Designing a nanobody against the YbaK deacylase

A loop tyrosine was the landmark of this site on YbaK, a Cys-tRNA(Pro)/Cys-tRNA(Cys) deacylase from Planctomycetota. It shared the surface with a few hydrophobic side chains and charges of both signs. All structures and binding effects described here were predicted by computer, and none was measured in a laboratory.

Target sequence: MKIQEYLEQHGVSYQRHEHAPAYTAQEVAAEEHVSGNMLAKGVLVKADEDFVLCVLPASFKLDMEKVGQALKARRVRLADENELARCFPDAEVGAEPPFGSLYNLSTLVDRHLADNAEIVFQSGSHREVIRMHYADYASLVRPQVIDLAVRAC

Starting nanobody (VHH): QVQLVESGGGLVQAGGSLRLSCAASGSTSGIDWMGWYRQAPGKQRELVAAIDSRGKTDYADSVKGRFTISRGNAKNTVYLQMNSLSVEDTAVYYCAAYAYDGGGGGGGLDDHLYWGQGTQVTVSS

In silico complex, binder last:
């Protein structure tokens, strides 16, 4: 199921915007005229035996030690490309929507993302974003909100 | 770690053609998309074309219909065929690659992006 269909089924208000191709968080933020603080990116990790989707602002970097501590995991690593493709079979790589509830993934959200009234994210394509209220996102995804990240230099 | 080496740049007359190549080496198993950016003097680096591991392509509007990106069988090589060149295409062309499992700092799209050294393309009128 595409993210747009998922949001409509749940009666969530959102805005959809097509843009020129953008492959980096900086390019997406520039195309949408938004701060990297409100641009949500998902990082798929494997914590011991489990996949977990870590969602954070594009202006931040995931801190793997904080993730390991929060999950009480002995080992935490990035998922590889094959694992990513299996978890998000309908998304372009690097454009995965940060919706663990849609993809049956446990989701952690960095607390700095939760500071935004609205968030922006890629819809599964390098040409399209969705903008919605963070409160609606959190209501659908039901993430654990914690400190996961450090500001990118 | 991934290293990218471009080739095929040079001087060409307006209306002419060039073909750029980029080869990736090192830890290449995690490379997903590859692409070409360009930077003219005094301007910001801009996307020219990209191709993902599944063969899907994207182009900047300014090159659509004139440039073609393609990818070699092993997914570690990318080509840019540039036709109908104009002086406005003069720039340093950089190869880029996204390698999901090559991150150097704890995740995020930008942490997995690698750049080549660049190859000069000069179009004379």

Numbering runs sequentially along each chain rather than by an antibody scheme. In the starting model, the binder's Trp33, Leu47, Ala50 and Asp58 gathered around that tyrosine, target Tyr23. Binder Lys56, Asp58 and Asp111 formed salt bridges with target Glu92, Arg127 and Lys61, respectively, while binder Tyr37 and Ser53 hydrogen-bonded to target Glu27 and Glu81. Each variant was built from and compared with the template, meaning the best design up to that point.

1. Arg54→Gly/Tyr98→Leu/Gly106→Arg was predicted to diminish binding sharply. In the template, Arg54 in CDR2 had grazed target Ala85, Tyr98 in CDR3 had rested against target Val93, and Gly106 had no regular partner. The variant could not be placed reliably on the target, so the loss could not be traced to any one change. The starting design remained the template.

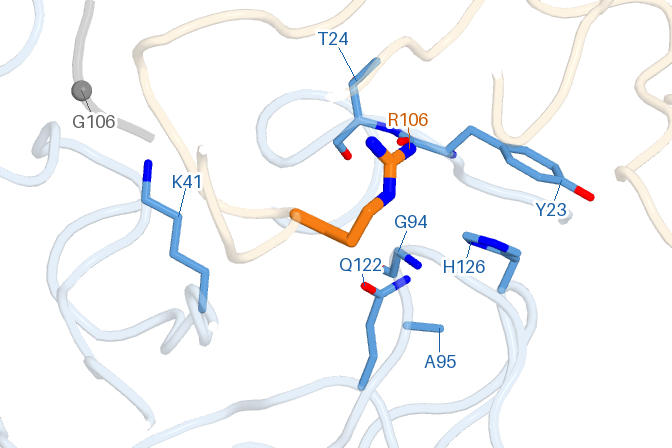
Gly106→Arg laid onto the template's pose near target Tyr23, Lys41 and Gln122, with the old residue in gray, the new one in orange and target residues in blue. Dashes in these pictures mark polar contacts in a single prediction; the discussion ignores those that don't recur across predictions.

2. Gly30→Asn/Tyr98→Leu/Asp111→Asn was expected to be a stronger binder and became the template. None of the new side chains held a lasting contact: position 30 in CDR1 lost a faint touch on target Glu81, position 98 left target Val93, and position 111 gave up its salt bridge to target Lys61. Elsewhere, binder Asp52 and Arg54 settled against Val93, and binder Asp58 against target Arg127. A closer CDR2 fit may have outweighed the losses.

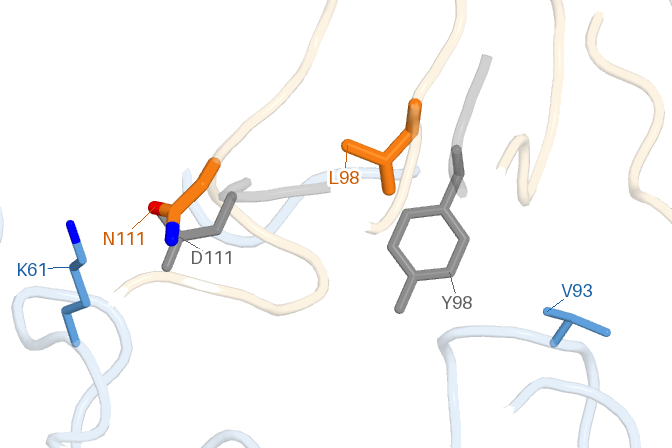
Asp111→Asn and Tyr98→Leu, with target Lys61 and Val93.

3. Leu113→His, in CDR3, was predicted to diminish binding. Leucine had only brushed target Thr24, whereas histidine lay firmly against it, and the binder shifted on the target. The polar ring may have gained its local contact at the expense of the wider fit. Leu113 stayed.

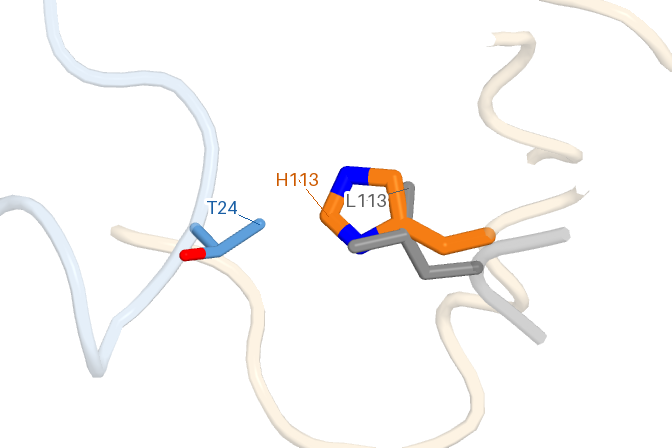
Leu113→His beside target Thr24.

4. With Lys56→Arg/Gly104→Pro/His112→Tyr, the nanobody was expected to be a much weaker binder. Lys56 in CDR2 had been paired with target Glu92, while in CDR3 Gly104 had skimmed target Met64 and His112 had no consistent contact. No dependable model of the new complex emerged. Arginine keeps the charge but alters its geometry, and proline restricts a flexible backbone, but neither effect could be separated from the change at 112.

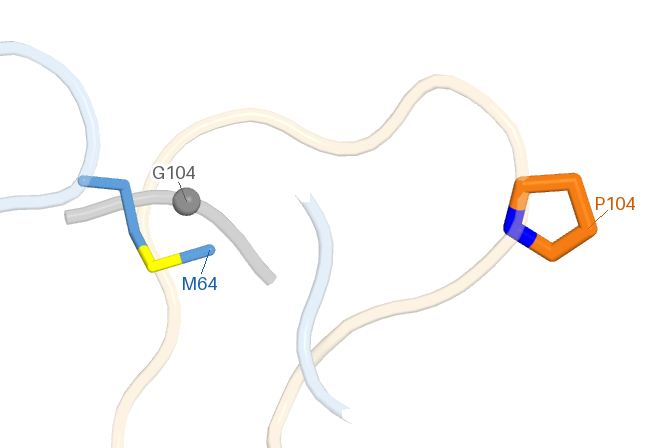
Gly104→Pro overlaid on the template's pose, next to target Met64.

5. Asn111→Asp, a return to the starting residue, was predicted to boost binding and was carried forward. Asparagine had found no stable partner, but aspartate lay against target Lys61 and restored the salt bridge. The two side chains are nearly the same size, which pointed to charge as the cause. It also suggested that the gain in variant 2 had come from Gly30→Asn, Tyr98→Leu or both.

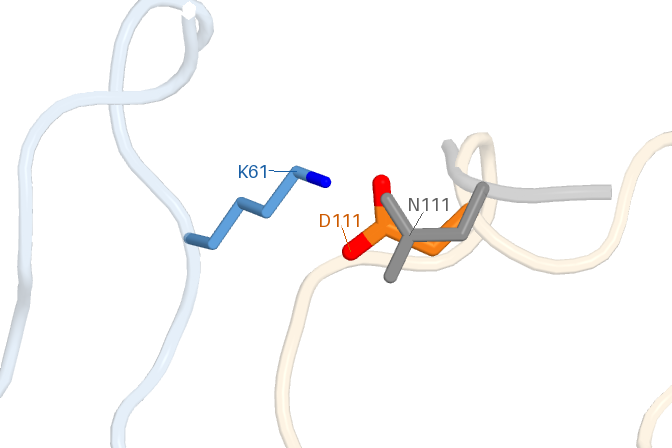
Asn111→Asp with target Lys61.

6. Trp33→Ile, in CDR1, was expected to give a weaker binder. Both side chains sat against target Tyr23, so the contact itself survived. A small branched side chain probably made a poorer partner for the tyrosine ring than the broad, flat indole did. The template kept its tryptophan.

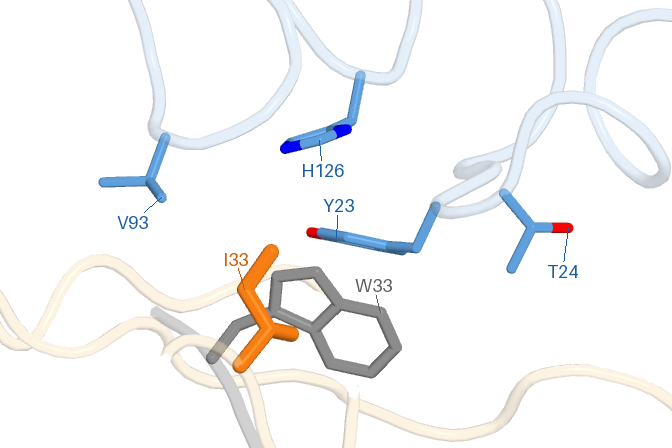
Trp33→Ile among target Tyr23, Thr24, Val93 and His126.

7. For Leu109→Ala, in CDR3, the prediction was diminished binding. Leucine had made no persistent target contact, and alanine only grazed target Lys61 and Leu62. The binder moved, however, taking its Asp32 away from the like charge of target Glu81 but also breaking the bridge from its Asp111 to Lys61. Leu109 may have supported the loop shape that presented Asp111, and it was retained.

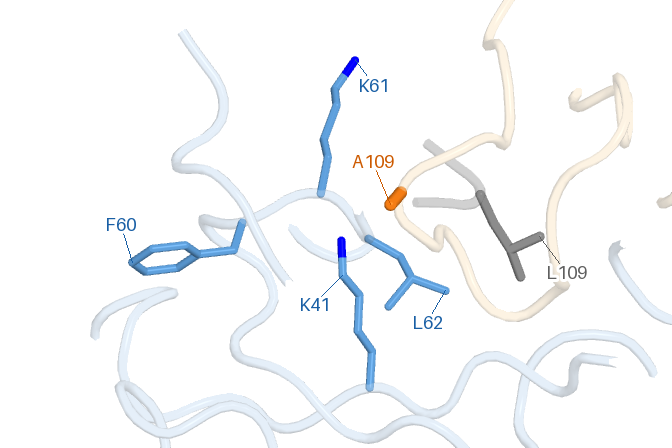
Leu109→Ala near target Lys41, Phe60, Lys61 and Leu62, with the old binder laid onto the new pose.

8. His112→Phe was expected to make a far weaker binder. Neither residue engaged the target steadily, and the only new contact was between binder Asp58 and target Tyr23. The contacts did not explain so large a loss, and histidine stayed in place.

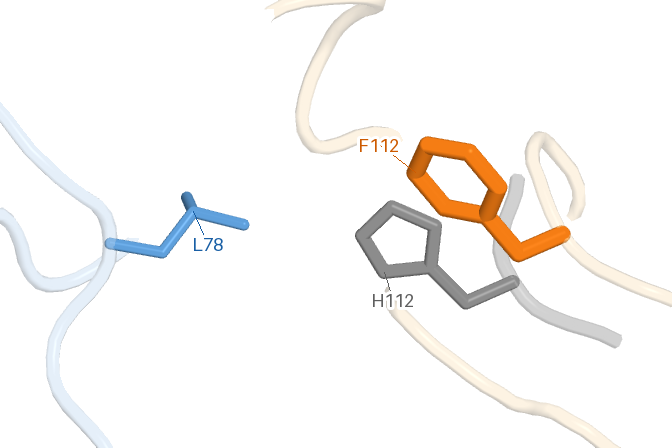
His112→Phe with target Leu78.

9. Arg54→Asn/Gly105→His/Gly106→Gln was predicted to diminish binding greatly. Arg54 had leaned on target Val93, and the two CDR3 glycines had lightly touched target Met64 and Leu62, respectively. The variant had no trustworthy placement. Losing the long arginine or crowding the glycine-rich loop could each have been responsible.

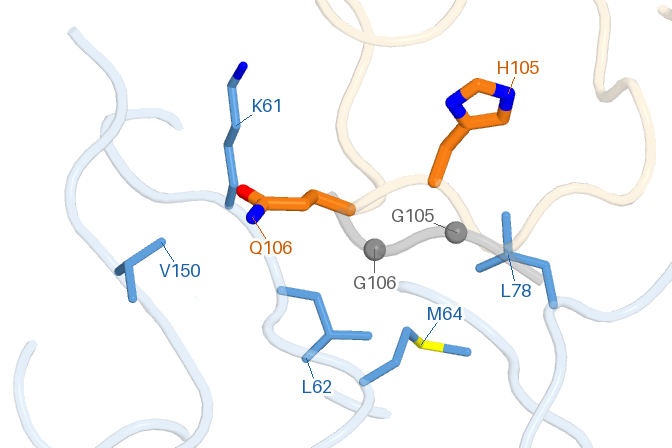
Gly105→His and Gly106→Gln superimposed on the template's pose, near target Lys61, Leu62, Met64 and Leu78.

10. Asp32→His, in CDR1, was predicted to leave binding about the same. Aspartate had rested on target Val93, close to the like charge of target Glu81. Histidine kept the Val93 contact without that repulsion, and binder Asp61 gained a salt bridge to target Arg127. Removing the negative charge was apparently not enough to help, so the template was unchanged.

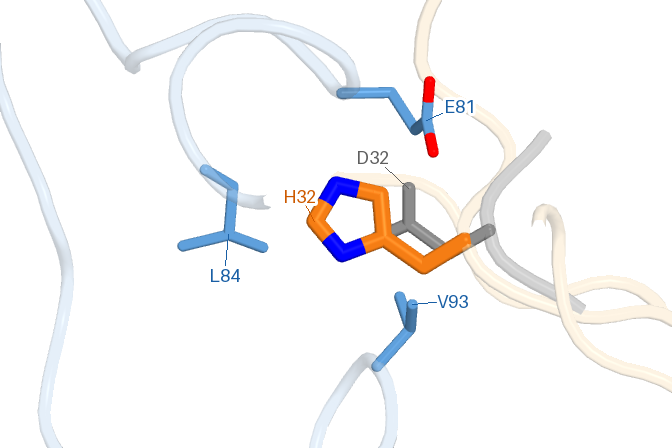
Asp32→His with target Glu81, Leu84 and Val93.

11. A much weaker binder was expected from Asp58→Trp, in CDR2. Aspartate had fitted against target Pro21 and Arg127 and formed a salt bridge with the latter. With tryptophan, the modelling found no convincing arrangement. The likely reason was that a bulky neutral ring could neither pair with the arginine's charge nor fit the same space.

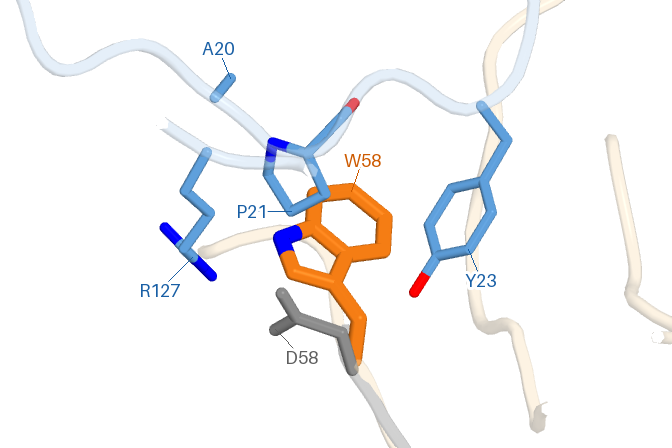
Asp58→Trp laid onto the template's pose, near target Pro21, Tyr23 and Arg127.

12. Trp33→Arg was predicted to diminish binding severely. It replaced the aromatic partner of target Tyr23 with a flexible, charged side chain, and the binder's position became uncertain. Together with the milder loss for isoleucine, this suggested that position 33 needed hydrophobic surface, preferably a large ring.

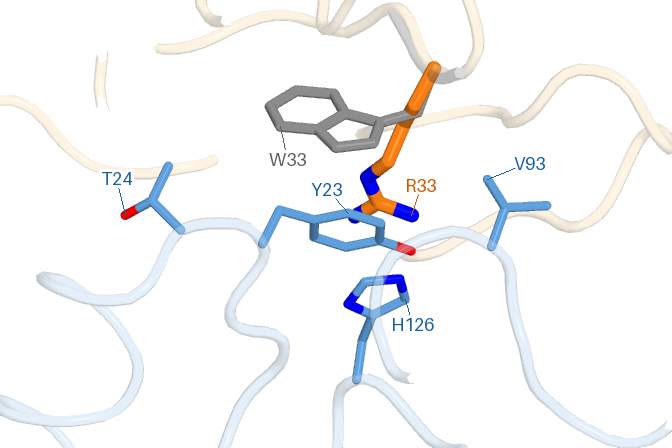
Arg in place of Trp33, overlaid on the template's pose with target Tyr23, Thr24, Val93 and His126.

13. The CDR3 variant Asp110→Tyr was expected to be a weaker binder. Aspartate had made glancing contact with target Thr24, Ala25 and Gln26. Tyrosine instead reached target Gly94, the pose altered, and binder Leu109 came to rest on Ala25. As in variant 3, the added packing may not have repaid the disturbance to the rest of the interface, and the change was dropped.

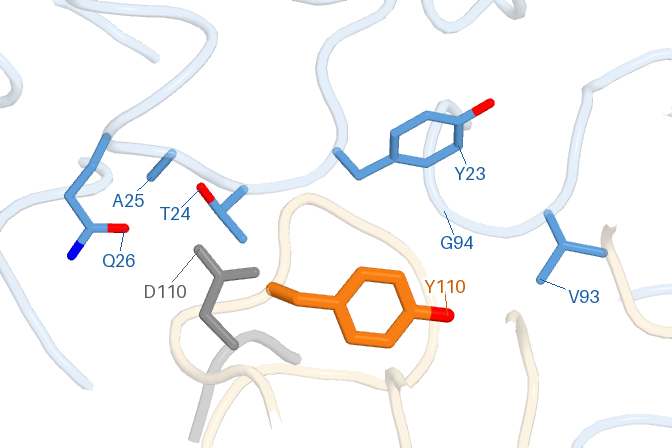
Asp110→Tyr with target Thr24, Ala25, Gln26 and Gly94.

14. Arg54→Val was predicted to diminish binding by a wide margin. Arginine had lain against target Val93, and with valine no reliable complex was obtained. This single change showed that the position mattered in its own right. Valine is hydrophobic, but it presumably lacked the reach or the positive charge that suited a patch flanked by glutamates.

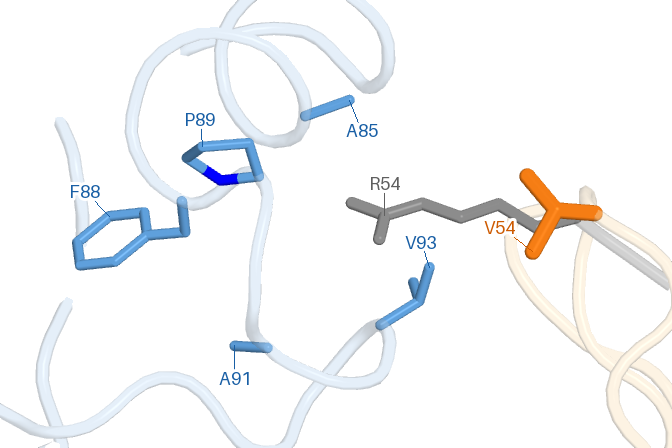
Arg54→Val superimposed on the template's pose, near target Ala85, Phe88 and Val93.

15. Ser53→Ala/Asp58→Tyr/Asp111→Lys was expected to be a far weaker binder. The changes removed the hydroxyl that bonded to target Glu81, removed the charge paired with target Arg127, and put a positive charge opposite target Lys61. The resulting pose was too uncertain to interpret. The loss agreed with variants 5 and 11, although the serine's share remained unknown.

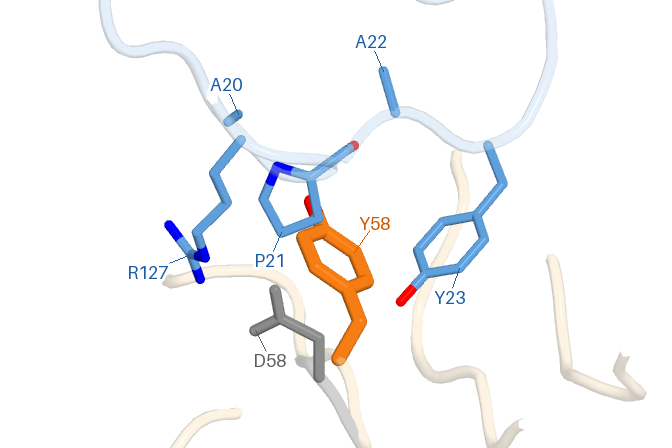
Asp58→Tyr laid onto the template's pose, with target Pro21, Tyr23 and Arg127.

16. Arg54→Trp was predicted to diminish binding heavily. The arginine that had met target Val93 was gone, and no credible binding mode took its place. Since a large ring served no better than valine, size alone seemed insufficient. Arginine's charge, its slender flexibility or both probably mattered.

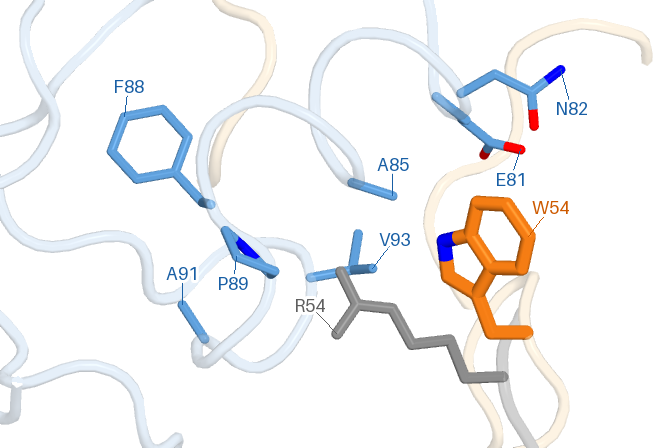
Arg54→Trp with target Glu81, Ala85, Phe88 and Val93.

17. Asp32→Leu was expected to be a much stronger binder and became the template. Aspartate had touched target Val93 while sitting near the negative Glu81, whereas leucine nestled against target Glu81, Leu84 and Val93 together. The pose adjusted, and binder Asn30 now met target Asp80 and hydrogen-bonded to the backbone of Glu81. Histidine had also removed the charge, without benefit, so the gain probably owed more to leucine's hydrophobic fit and the accompanying CDR1 contacts.

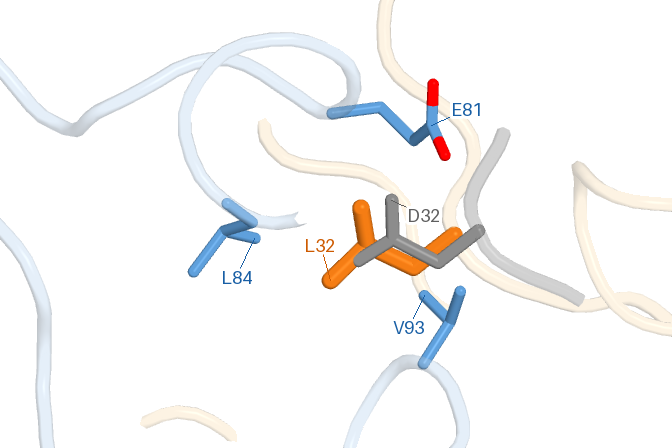
Asp32→Leu with target Glu81, Leu84 and Val93.

The best design overall was variant 17, which differed from the start by Gly30→Asn/Asp32→Leu/Tyr98→Leu. It was expected to be a far stronger binder than the starting nanobody, and its interface was modelled with confidence.

Final sequence: QVQLVESGGGLVQAGGSLRLSCAASGSTSNILWMGWYRQAPGKQRELVAAIDSRGKTDYADSVKGRFTISRGNAKNTVYLQMNSLSVEDTAVYYCAALAYDGGGGGGGLDDHLYWGQGTQVTVSS

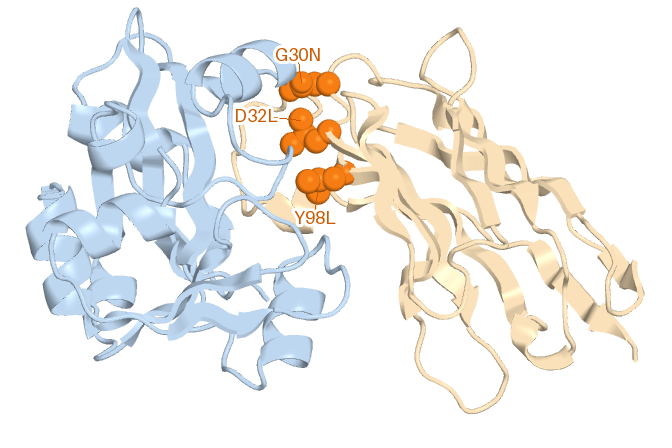
The whole final complex, with the target in pale blue, the binder in pale orange and the side chains that differ from the start as orange spheres.

For this target, the predictions favored a hydrophobic CDR1 supported by well-placed charges. Binder position 32 did best as leucine, against target Glu81, Leu84 and Val93, and position 33 as tryptophan, against target Tyr23. Position 54 favored arginine, which in the final model lay on Val93 and formed a salt bridge with Glu81. Aspartates were preferred at binder positions 58 and 111, opposite target Arg127 and Lys61. The binder's Tyr37, Leu47 and Ala50 also lined the interface but were never varied, and its Asn30, Ser53 and Lys56 were never tested alone.

The predictions argued against a charge or a smaller side chain at binder position 33, hydrophobic replacements at 54, bulky rings at 58, and loss of the negative charge at 111. They also favored leaving the binder's Leu109, Asp110, His112 and Leu113 alone. These CDR3 residues had little or no contact with the target when they were changed, yet each replacement was predicted to diminish binding, even when it added a contact.